# Fitting a helical minibinder to ribosomal protein uL14

The surface this binder covers on uL14, a large ribosomal subunit protein from unclassified Mycoplasmatales, consists of β-strands and their neighboring loops. It presents a mixture of hydrophobic, polar and charged side chains.

Target sequence: MFQNESRLLVVDNSGAKELLVIRCLGGSNRKFSRIGDRVIATVKKAKPHGNTEKGEIVMALIIASKKGLCRPNSSFINFSKNCAILIRKEERRKKDKGQPFRPIGTVISVPVLREFKEWGYGEKFFEKVNDLVWI

Starting minibinder, 85 residues: SEDEAYYNLYLFAVAVYEGDIEKVLEMLEKLKGPLGRRLIVRFLKQRFSSPEFVQEMMKTPERRAFMKSLIKALKEKGLLDKVLQ

The predicted pose of the binder on its target:
Amino acid sequence: MFQNESRLLVVDNSGAKELLVIRCLGGSNRKFSRIGDRVIATVKKAKPHGNTEKGEIVMALIIASKKGLCRPNSSFINFSKNCAILIRKEERRKKDKGQPFRPIGTVISVPVLREFKEWGYGEKFFEKVNDLVWI
Amino acid sequence: SEDEAYYNLYLFAVAVYEGDIEKVLEMLEKLKGPLGRRLIVRFLKQRFSSPEFVQEMMKTPERRAFMKSLIKALKEKGLLDKVLQ
């Protein structure tokens, strides 16, 4: 029995609609996906004729969660749904710095927390995403 | 590590989708440990039980040749019987 069987709404234009998490990367004992976690997931719903098919295994980045995040100034931000975007590993040149993953889509339909810049998902990571809104 | 095994499963699944037998063989070697073998079996068992997947893989000579090579590789790794259970 997997403890990481959470459902995620896909909020990019990659072709997937809904994911089932099979592994949260970053630790063997994690029970819960958090905002900023990368996950391995299966596609449970997909758009017709999209680039992603039901039953495929994909990598995703958690963009939003119902549990949310508490910021240092004691403000709290949470979301109505658990949301993710699809990412893929890009081939890197030796002089490239940072993590090798990039969004598959070009549109993200929710605002992205500015904390992602601190977590290594800054402007370069999102360079192909149009009209990104930071919050 | 477990994270490495799940990442390699992802790469394996992409290779199967693309029909890239060279990458499939590479990933089978990287997934030869006990966790990797379990993940491959679970994934392929799910895929081979899907009529839609089987129909797609039988459509073209290239897809059929890929499936032949995949089945041969699974037999050589001792995984074929478990996948077909």

Every structure and effect on binding described here comes from computation, with no experiment behind it. Each candidate is made from, and compared with, the best design so far, called the baseline. The starting design has no reliable placement on the target, so its contacts cannot be assigned.

## Candidate 1: Glu2Asp/Leu9Tyr/Ala13Gln

Glu2Asp/Leu9Tyr/Ala13Gln is predicted to be damaging. In helix 1, an acid shortens and two nonpolar side chains become larger and more polar. The binder's placement remains uncertain, so contacts cannot explain the loss.

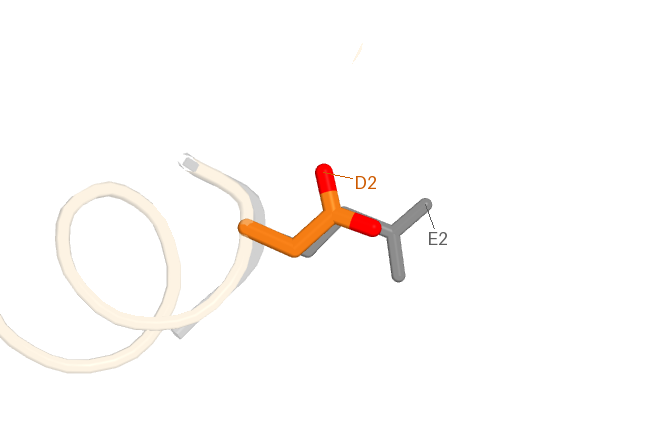
Glu2Asp with the old binder overlaid on the new pose, the old side chain gray and the new orange; target residues, blue in other close-ups, are too distant to appear. Dashes in these pictures mark polar contacts in a single prediction; the text follows the consensus of the predictions, so the two can differ.

## Candidate 2: Asp3Leu/Arg42Phe/Gln46Thr

With these three replacements, predicted affinity decreases. Hydrophobic groups replace charges in helices 1 and 3, and position 46 becomes shorter and branched. No dependable binding mode emerges.

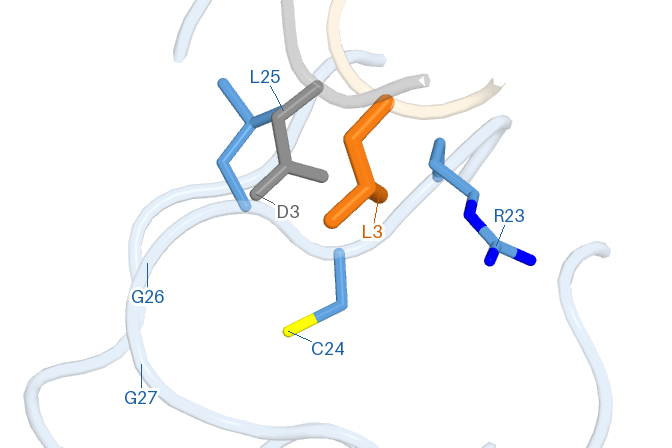
Asp3Leu beside target Arg23, Cys24, Leu25, Gly26 and Gly27.

## Candidate 3: Glu2Val/Tyr10Ile/Tyr17Arg

Predicted binding is weaker for this combination. Helix 1 gives up two aromatic rings and becomes more positive, but without a reliable pose the cause stays open.

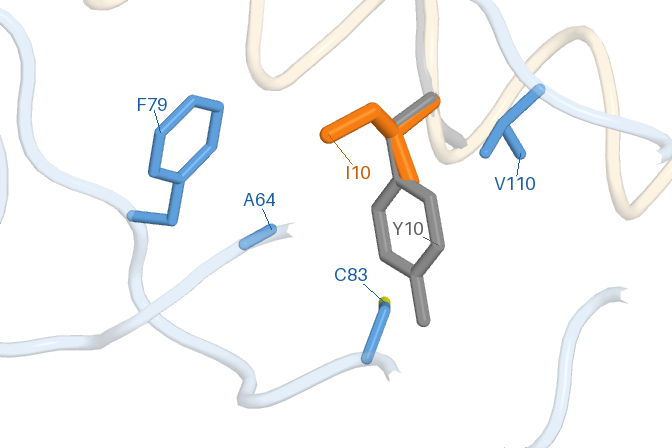
Tyr10Ile near target Ala64, Phe79, Cys83 and Val110, with the old binder overlaid on the new pose.

## Candidate 4: Tyr7Pro/Tyr10His/Ala13Ser

Tyr7Pro/Tyr10His/Ala13Ser lowers predicted affinity. Proline lacks the backbone hydrogen needed for helical hydrogen bonding and may distort helix 1, although the interface is too uncertain to confirm a cause.

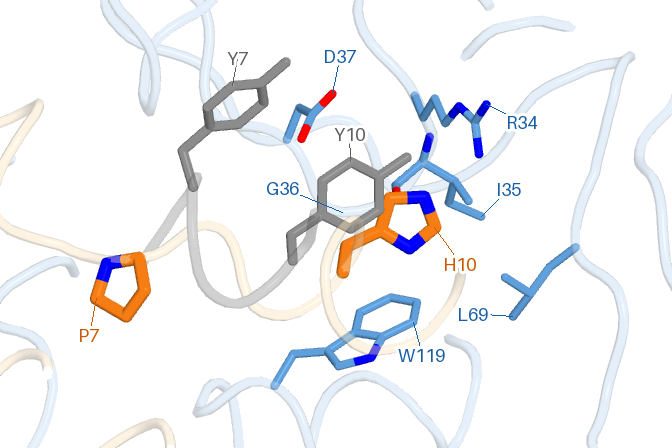
Tyr10His and Tyr7Pro with target residues including Arg34, Ile35 and Trp119, the old binder superposed on the new pose.

## Candidate 5: Tyr10Asn/Tyr17Phe/Arg47Lys

This set is predicted to be damaging. Helix 1 loses a ring at position 10 and a hydroxyl at 17, while position 47 in helix 3 keeps its positive charge. Their target partners remain undefined.

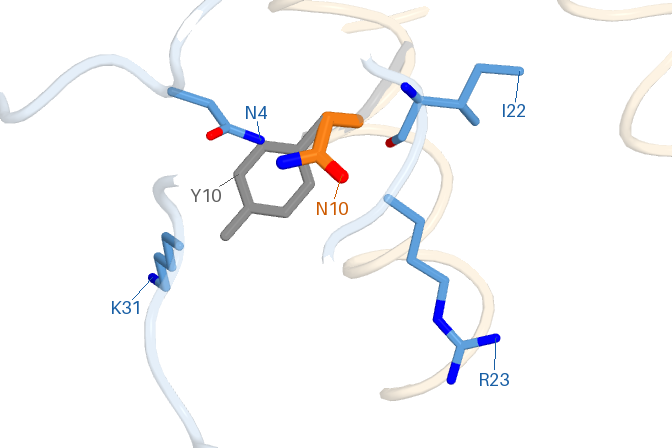
Tyr10Asn near target Asn4, Ile22, Arg23 and Lys31, with the old binder overlaid on the new pose.

## Candidate 6: Glu2Trp/Tyr17Phe/Arg42Gln

After Glu2Trp/Tyr17Phe/Arg42Gln, predicted binding is weaker. Two charges and a hydroxyl disappear, and the pose stays unsettled. Tyr17Phe again comes with other replacements, so its own effect is unknown.

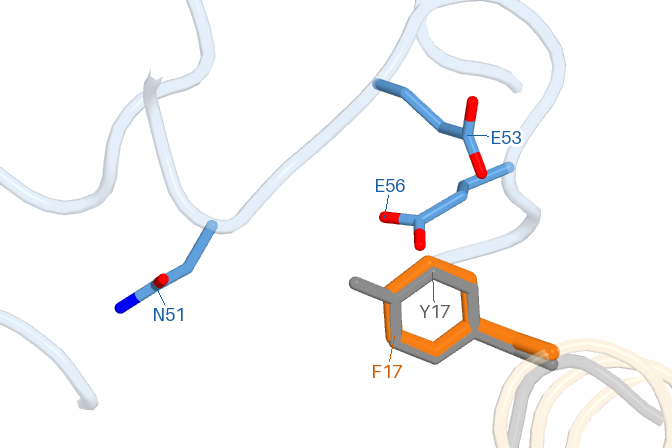
Tyr17Phe beside target Asn51, Glu53 and Glu56.

## Candidate 7: Glu2Ile/Tyr6Trp/Tyr10Trp

Predicted affinity decreases with this trio. Isoleucine and two tryptophans offer more hydrophobic surface on helix 1, yet the added bulk brings no well-defined interface.

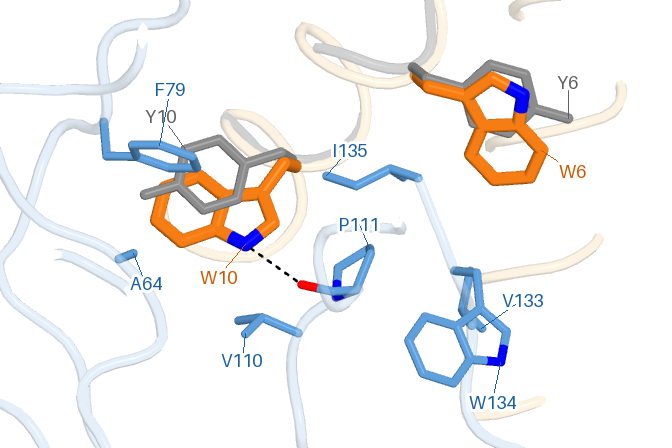
Tyr10Trp and Tyr6Trp with target residues including Phe79, Val110 and Trp134, the old binder superposed on the new pose.

## Candidate 8: Asp3Pro/Tyr6Arg/Tyr7Ala

Asp3Pro/Tyr6Arg/Tyr7Ala weakens predicted binding. The beginning of helix 1 loses an acid and two rings and gains a positive charge. No trustworthy contacts show which change matters.

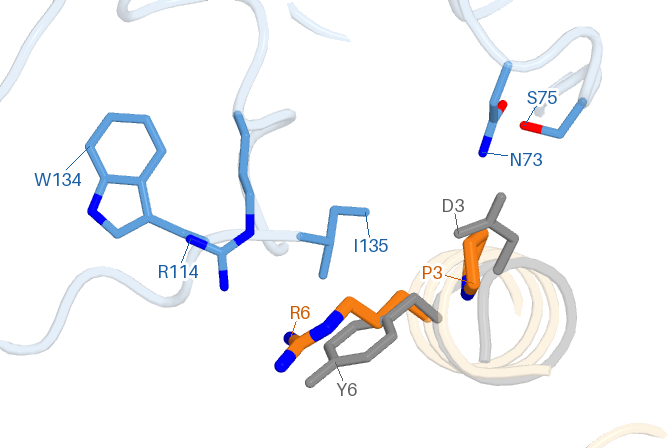
Tyr6Arg and Asp3Pro with target residues including Asn73, Arg114 and Trp134, the old binder overlaid on the new pose.

## Candidate 9: Tyr6Asn/Tyr10Trp/Ala13Asp

Together these replacements are predicted to be damaging. Asparagine and aspartate are relatively poor helix formers and might loosen helix 1; the pose is again unresolved.

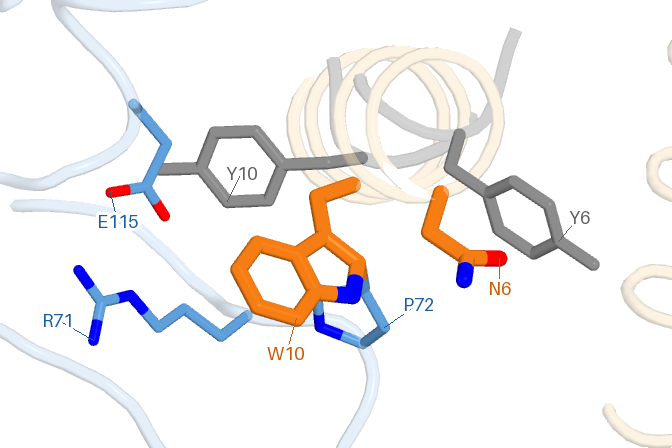
Tyr10Trp and Tyr6Asn near target Arg71, Pro72 and Glu115, with the old binder superposed on the new pose.

## Candidate 10: Asp3Glu/Tyr6Ala/Ala13Gln

For Asp3Glu/Tyr6Ala/Ala13Gln, predicted affinity decreases. Helix 1 gains length at positions 3 and 13 and loses a ring at 6, without settling onto a site. The starting design remains the baseline.

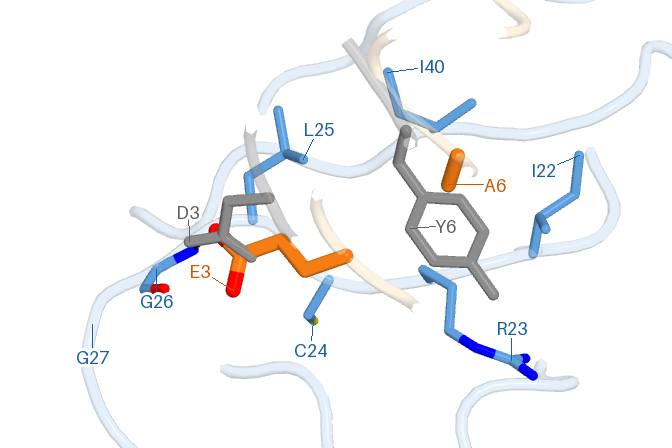
Asp3Glu and Tyr6Ala beside target Ile22 through Gly27 and Ile40.

## Candidate 11: Arg42Asp/Phe43His

Arg42Asp/Phe43His is predicted to be advantageous and becomes the baseline. The binder now takes a defined position, with His43 in helix 3 resting against target Ile57. Asp42 has no persistent target partner.

Histidine keeps a flat ring while adding polarity, but phenylalanine could also lie against isoleucine, so this contact does not fully explain the gain. The charge reversal at 42 may contribute indirectly.

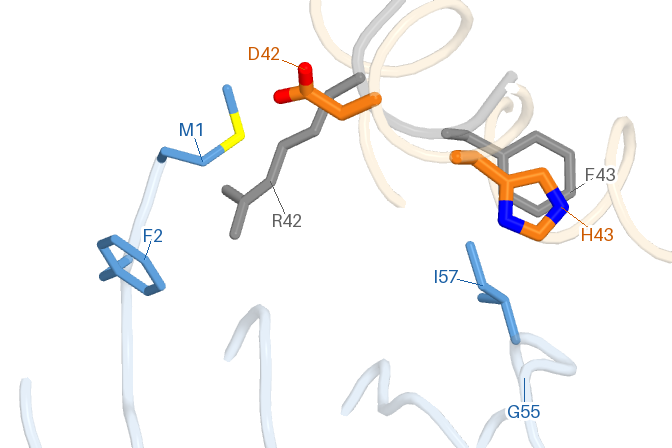
Phe43His and Arg42Asp with target Met1, Phe2, Gly55 and Ile57.

## Candidate 12: Glu2Phe/Asp3Ser/Tyr7Lys

Predicted binding is much weaker with these replacements. In the baseline, binder Glu2 and Asp3 both form salt bridges with target Arg23. Asp3 also touches target Leu25 and hydrogen-bonds to the Gly26 backbone, while binder Tyr7 lies against target Met59. Removing both acids and the ring plausibly releases this end of helix 1, and the defined pose is lost.

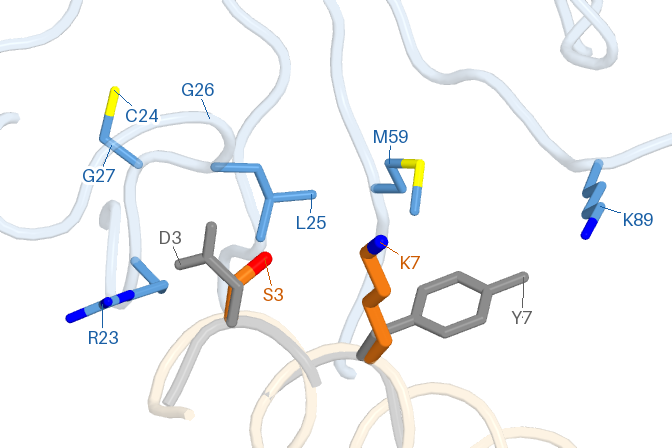
Asp3Ser and Tyr7Lys overlaid on the earlier pose, with target residues including Arg23, Leu25, Met59 and Lys89.

## Candidate 13: Glu2Pro/Asp3Tyr/Arg38Trp

Glu2Pro/Asp3Tyr/Arg38Trp sharply decreases predicted affinity. Placement again becomes unreliable. Binder Arg38 in helix 3 has no lasting target contact to lose, so the likelier cause is removal of the acids facing target Arg23, a feature shared with candidate 12. Neither candidate isolates it.

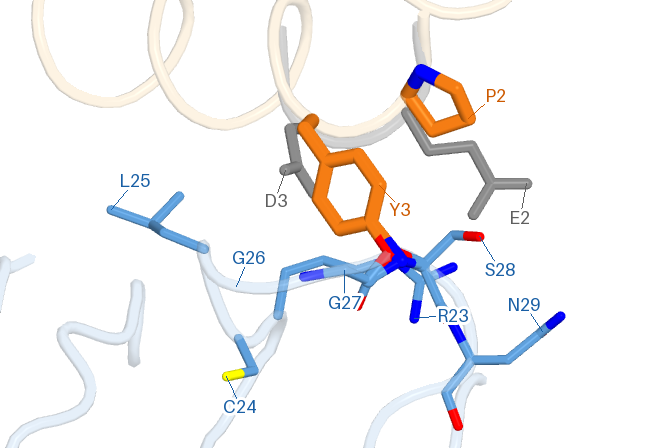
Asp3Tyr and Glu2Pro beside the target segment from Arg23 to Asn29.

## Candidate 14: Asp42Arg/His43Asp

This pair is predicted to be severely damaging. Position 42 regains its original arginine, the ring against target Ile57 gives way to a short acid, and the pose becomes uncertain. Aspartate is a poor partner for a hydrophobic side chain, but the returning arginine could also be responsible.

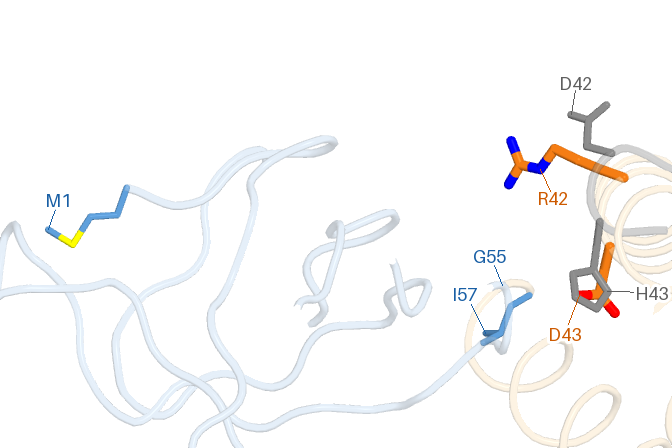
His43Asp and Asp42Arg with target Met1, Gly55 and Ile57.

## Candidate 15: Tyr17His/Arg38Glu/Glu56Ala

With Tyr17His/Arg38Glu/Glu56Ala, predicted affinity increases greatly, and all three enter the baseline. In helix 1, Tyr17 only grazes target Asn51, Glu53 and Glu56. The smaller His17 lies against target Glu56 and hydrogen-bonds to it, suggesting that its ring nitrogens are better placed than the tyrosine hydroxyl.

The binder's own Glu56, in helix 4, sits near target Glu53. Alanine makes no stable contact there but probably relieves repulsion between the acids. Binder position 38 has no regular partner before or after. The individual contributions cannot be separated.

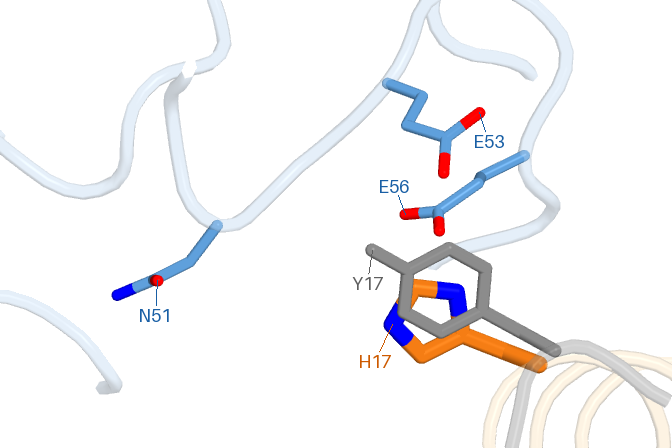
Tyr17His beside target Asn51, Glu53 and Glu56.

## Candidate 16: Tyr7Asp/Ala13Ser/Arg47Phe

These replacements make predicted binding far weaker. Binder Tyr7 nestles against target Met59 and Phe101, whereas Asp7 scarcely reaches Met59. Binder Arg47 forms a salt bridge with target Glu53, hydrogen-bonds to the Lys54 backbone and rests on Gly55. Phenylalanine can make neither polar interaction and only brushes Gly55.

Binder Ser13 keeps alanine's contact with target Ile57 and adds a hydrogen bond to its backbone, and binder Glu2 gains packing against target Arg23. However, binder His17 loses its hydrogen bond to target Glu56, and binder Gln46 loses both its backbone bond and its packing with target Gly55. Losses across two helices appear to outweigh the local gains.

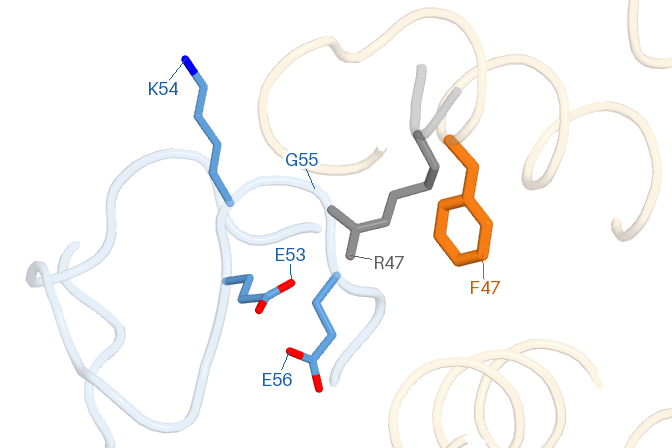
Arg47Phe beside target Glu53, Lys54, Gly55 and Glu56.

## Candidate 17: Val14Asp/Glu18Tyr/Ala56Lys

Predicted binding is stronger with Val14Asp/Glu18Tyr/Ala56Lys, which becomes the baseline. None of the old side chains consistently engages the target, and each new one does. Asp14 forms a salt bridge with target Arg88, while Tyr18, a helical turn away, lies against that arginine and hydrogen-bonds to target Asn51. Lys56 pairs with target Glu53, completing a progression from like charge through neutral to opposite charge.

Elsewhere, binder Tyr7 and Tyr10 gain hydrogen bonds to target Lys89, the latter through its backbone, and binder His17 gains one to target Asn51. Tyr10 gives up its packing against target Ile57. The wider polar network probably explains the improvement, though no single replacement can be credited.

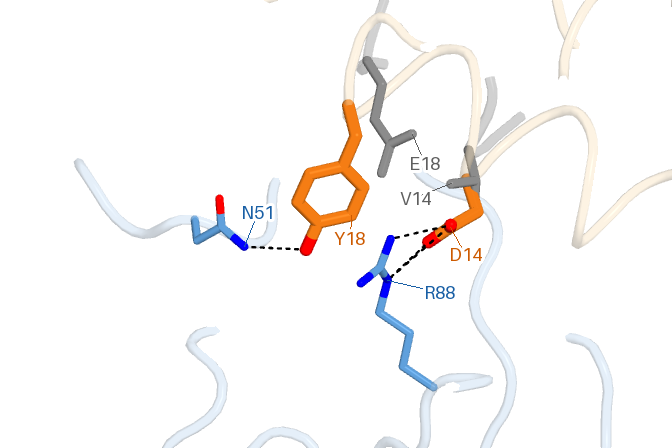
Glu18Tyr and Val14Asp with target Asn51 and Arg88.

## Candidate 18: Tyr7Glu/His17Tyr/Lys56Glu

Tyr7Glu/His17Tyr/Lys56Glu is predicted to be highly damaging and is not kept. Position 7 trades its contacts with target Met59, Phe101 and Lys89 for contact with target Leu25 and a salt bridge to target Arg38. Tyr17 still touches target Glu56 but lacks histidine's hydrogen bonds to it and to Asn51, and binder Tyr18 also loses its bond to target Asn51. Reversing the charge at binder position 56 removes the salt bridge to target Glu53. The new ion pair apparently cannot repay these combined losses.

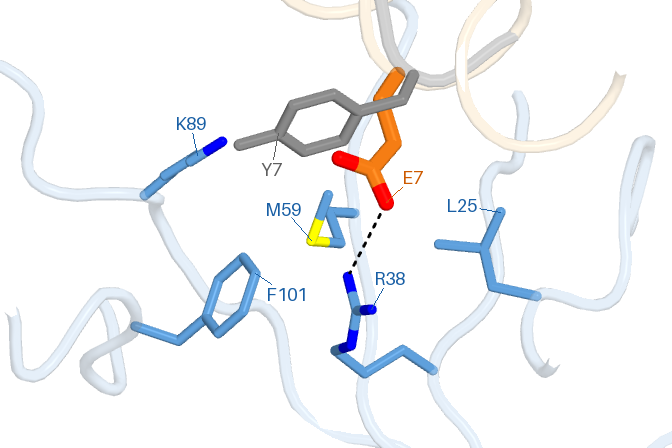
Tyr7Glu with target Leu25, Arg38, Met59, Lys89 and Phe101.

## The resulting design

Candidate 17 is the best overall, with a confidently modelled interface and far stronger predicted binding than the start. It carries Val14Asp/Tyr17His/Glu18Tyr/Arg38Glu/Arg42Asp/Phe43His/Glu56Lys.

Final sequence: SEDEAYYNLYLFADAVHYGDIEKVLEMLEKLKGPLGRELIVDHLKQRFSSPEFVQKMMKTPERRAFMKSLIKALKEKGLLDKVLQ

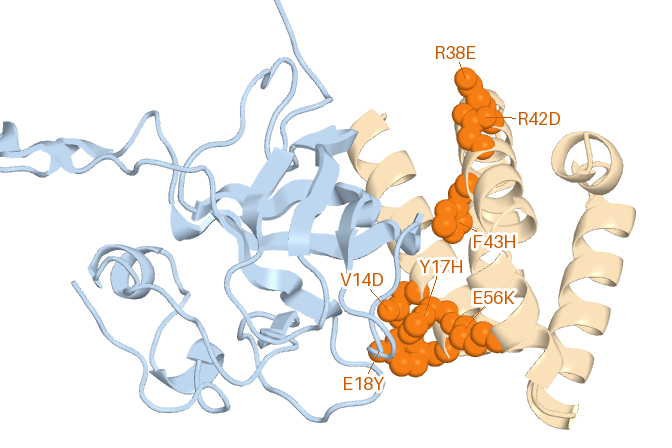
The whole final complex, with the target pale blue, the binder pale orange and side chains that differ from the start as orange spheres.

## What this target wants from a binder

The predictions favor rings and nonpolar side chains over the target's strands. Binder Tyr6 covers target Ile22 and Arg23, Tyr7 covers Met59 and Phe101, and Tyr10 covers Ile40, Val58 and Met59. Binder Leu9, Ala13 and His43 gather around target Ile57.

Around this core, they favor complementary charges: acids at binder positions 2 and 3 for target Arg23, an acid at 14 for target Arg88, and bases at 47 and 56 for target Glu53. Hydrogen bonds complete the fit, from binder His17 to target Asn51 and Glu56, from Tyr18 to Asn51, and from Gln46 to the Gly55 backbone.

They disfavor removing the acids at 2 and 3, putting a charged side chain at 7 or an acid at 43 or 56, replacing Arg47 with a hydrophobic ring, and returning to tyrosine at 17. Because every candidate changes several positions, each preference is an inference from grouped replacements and modelled contacts.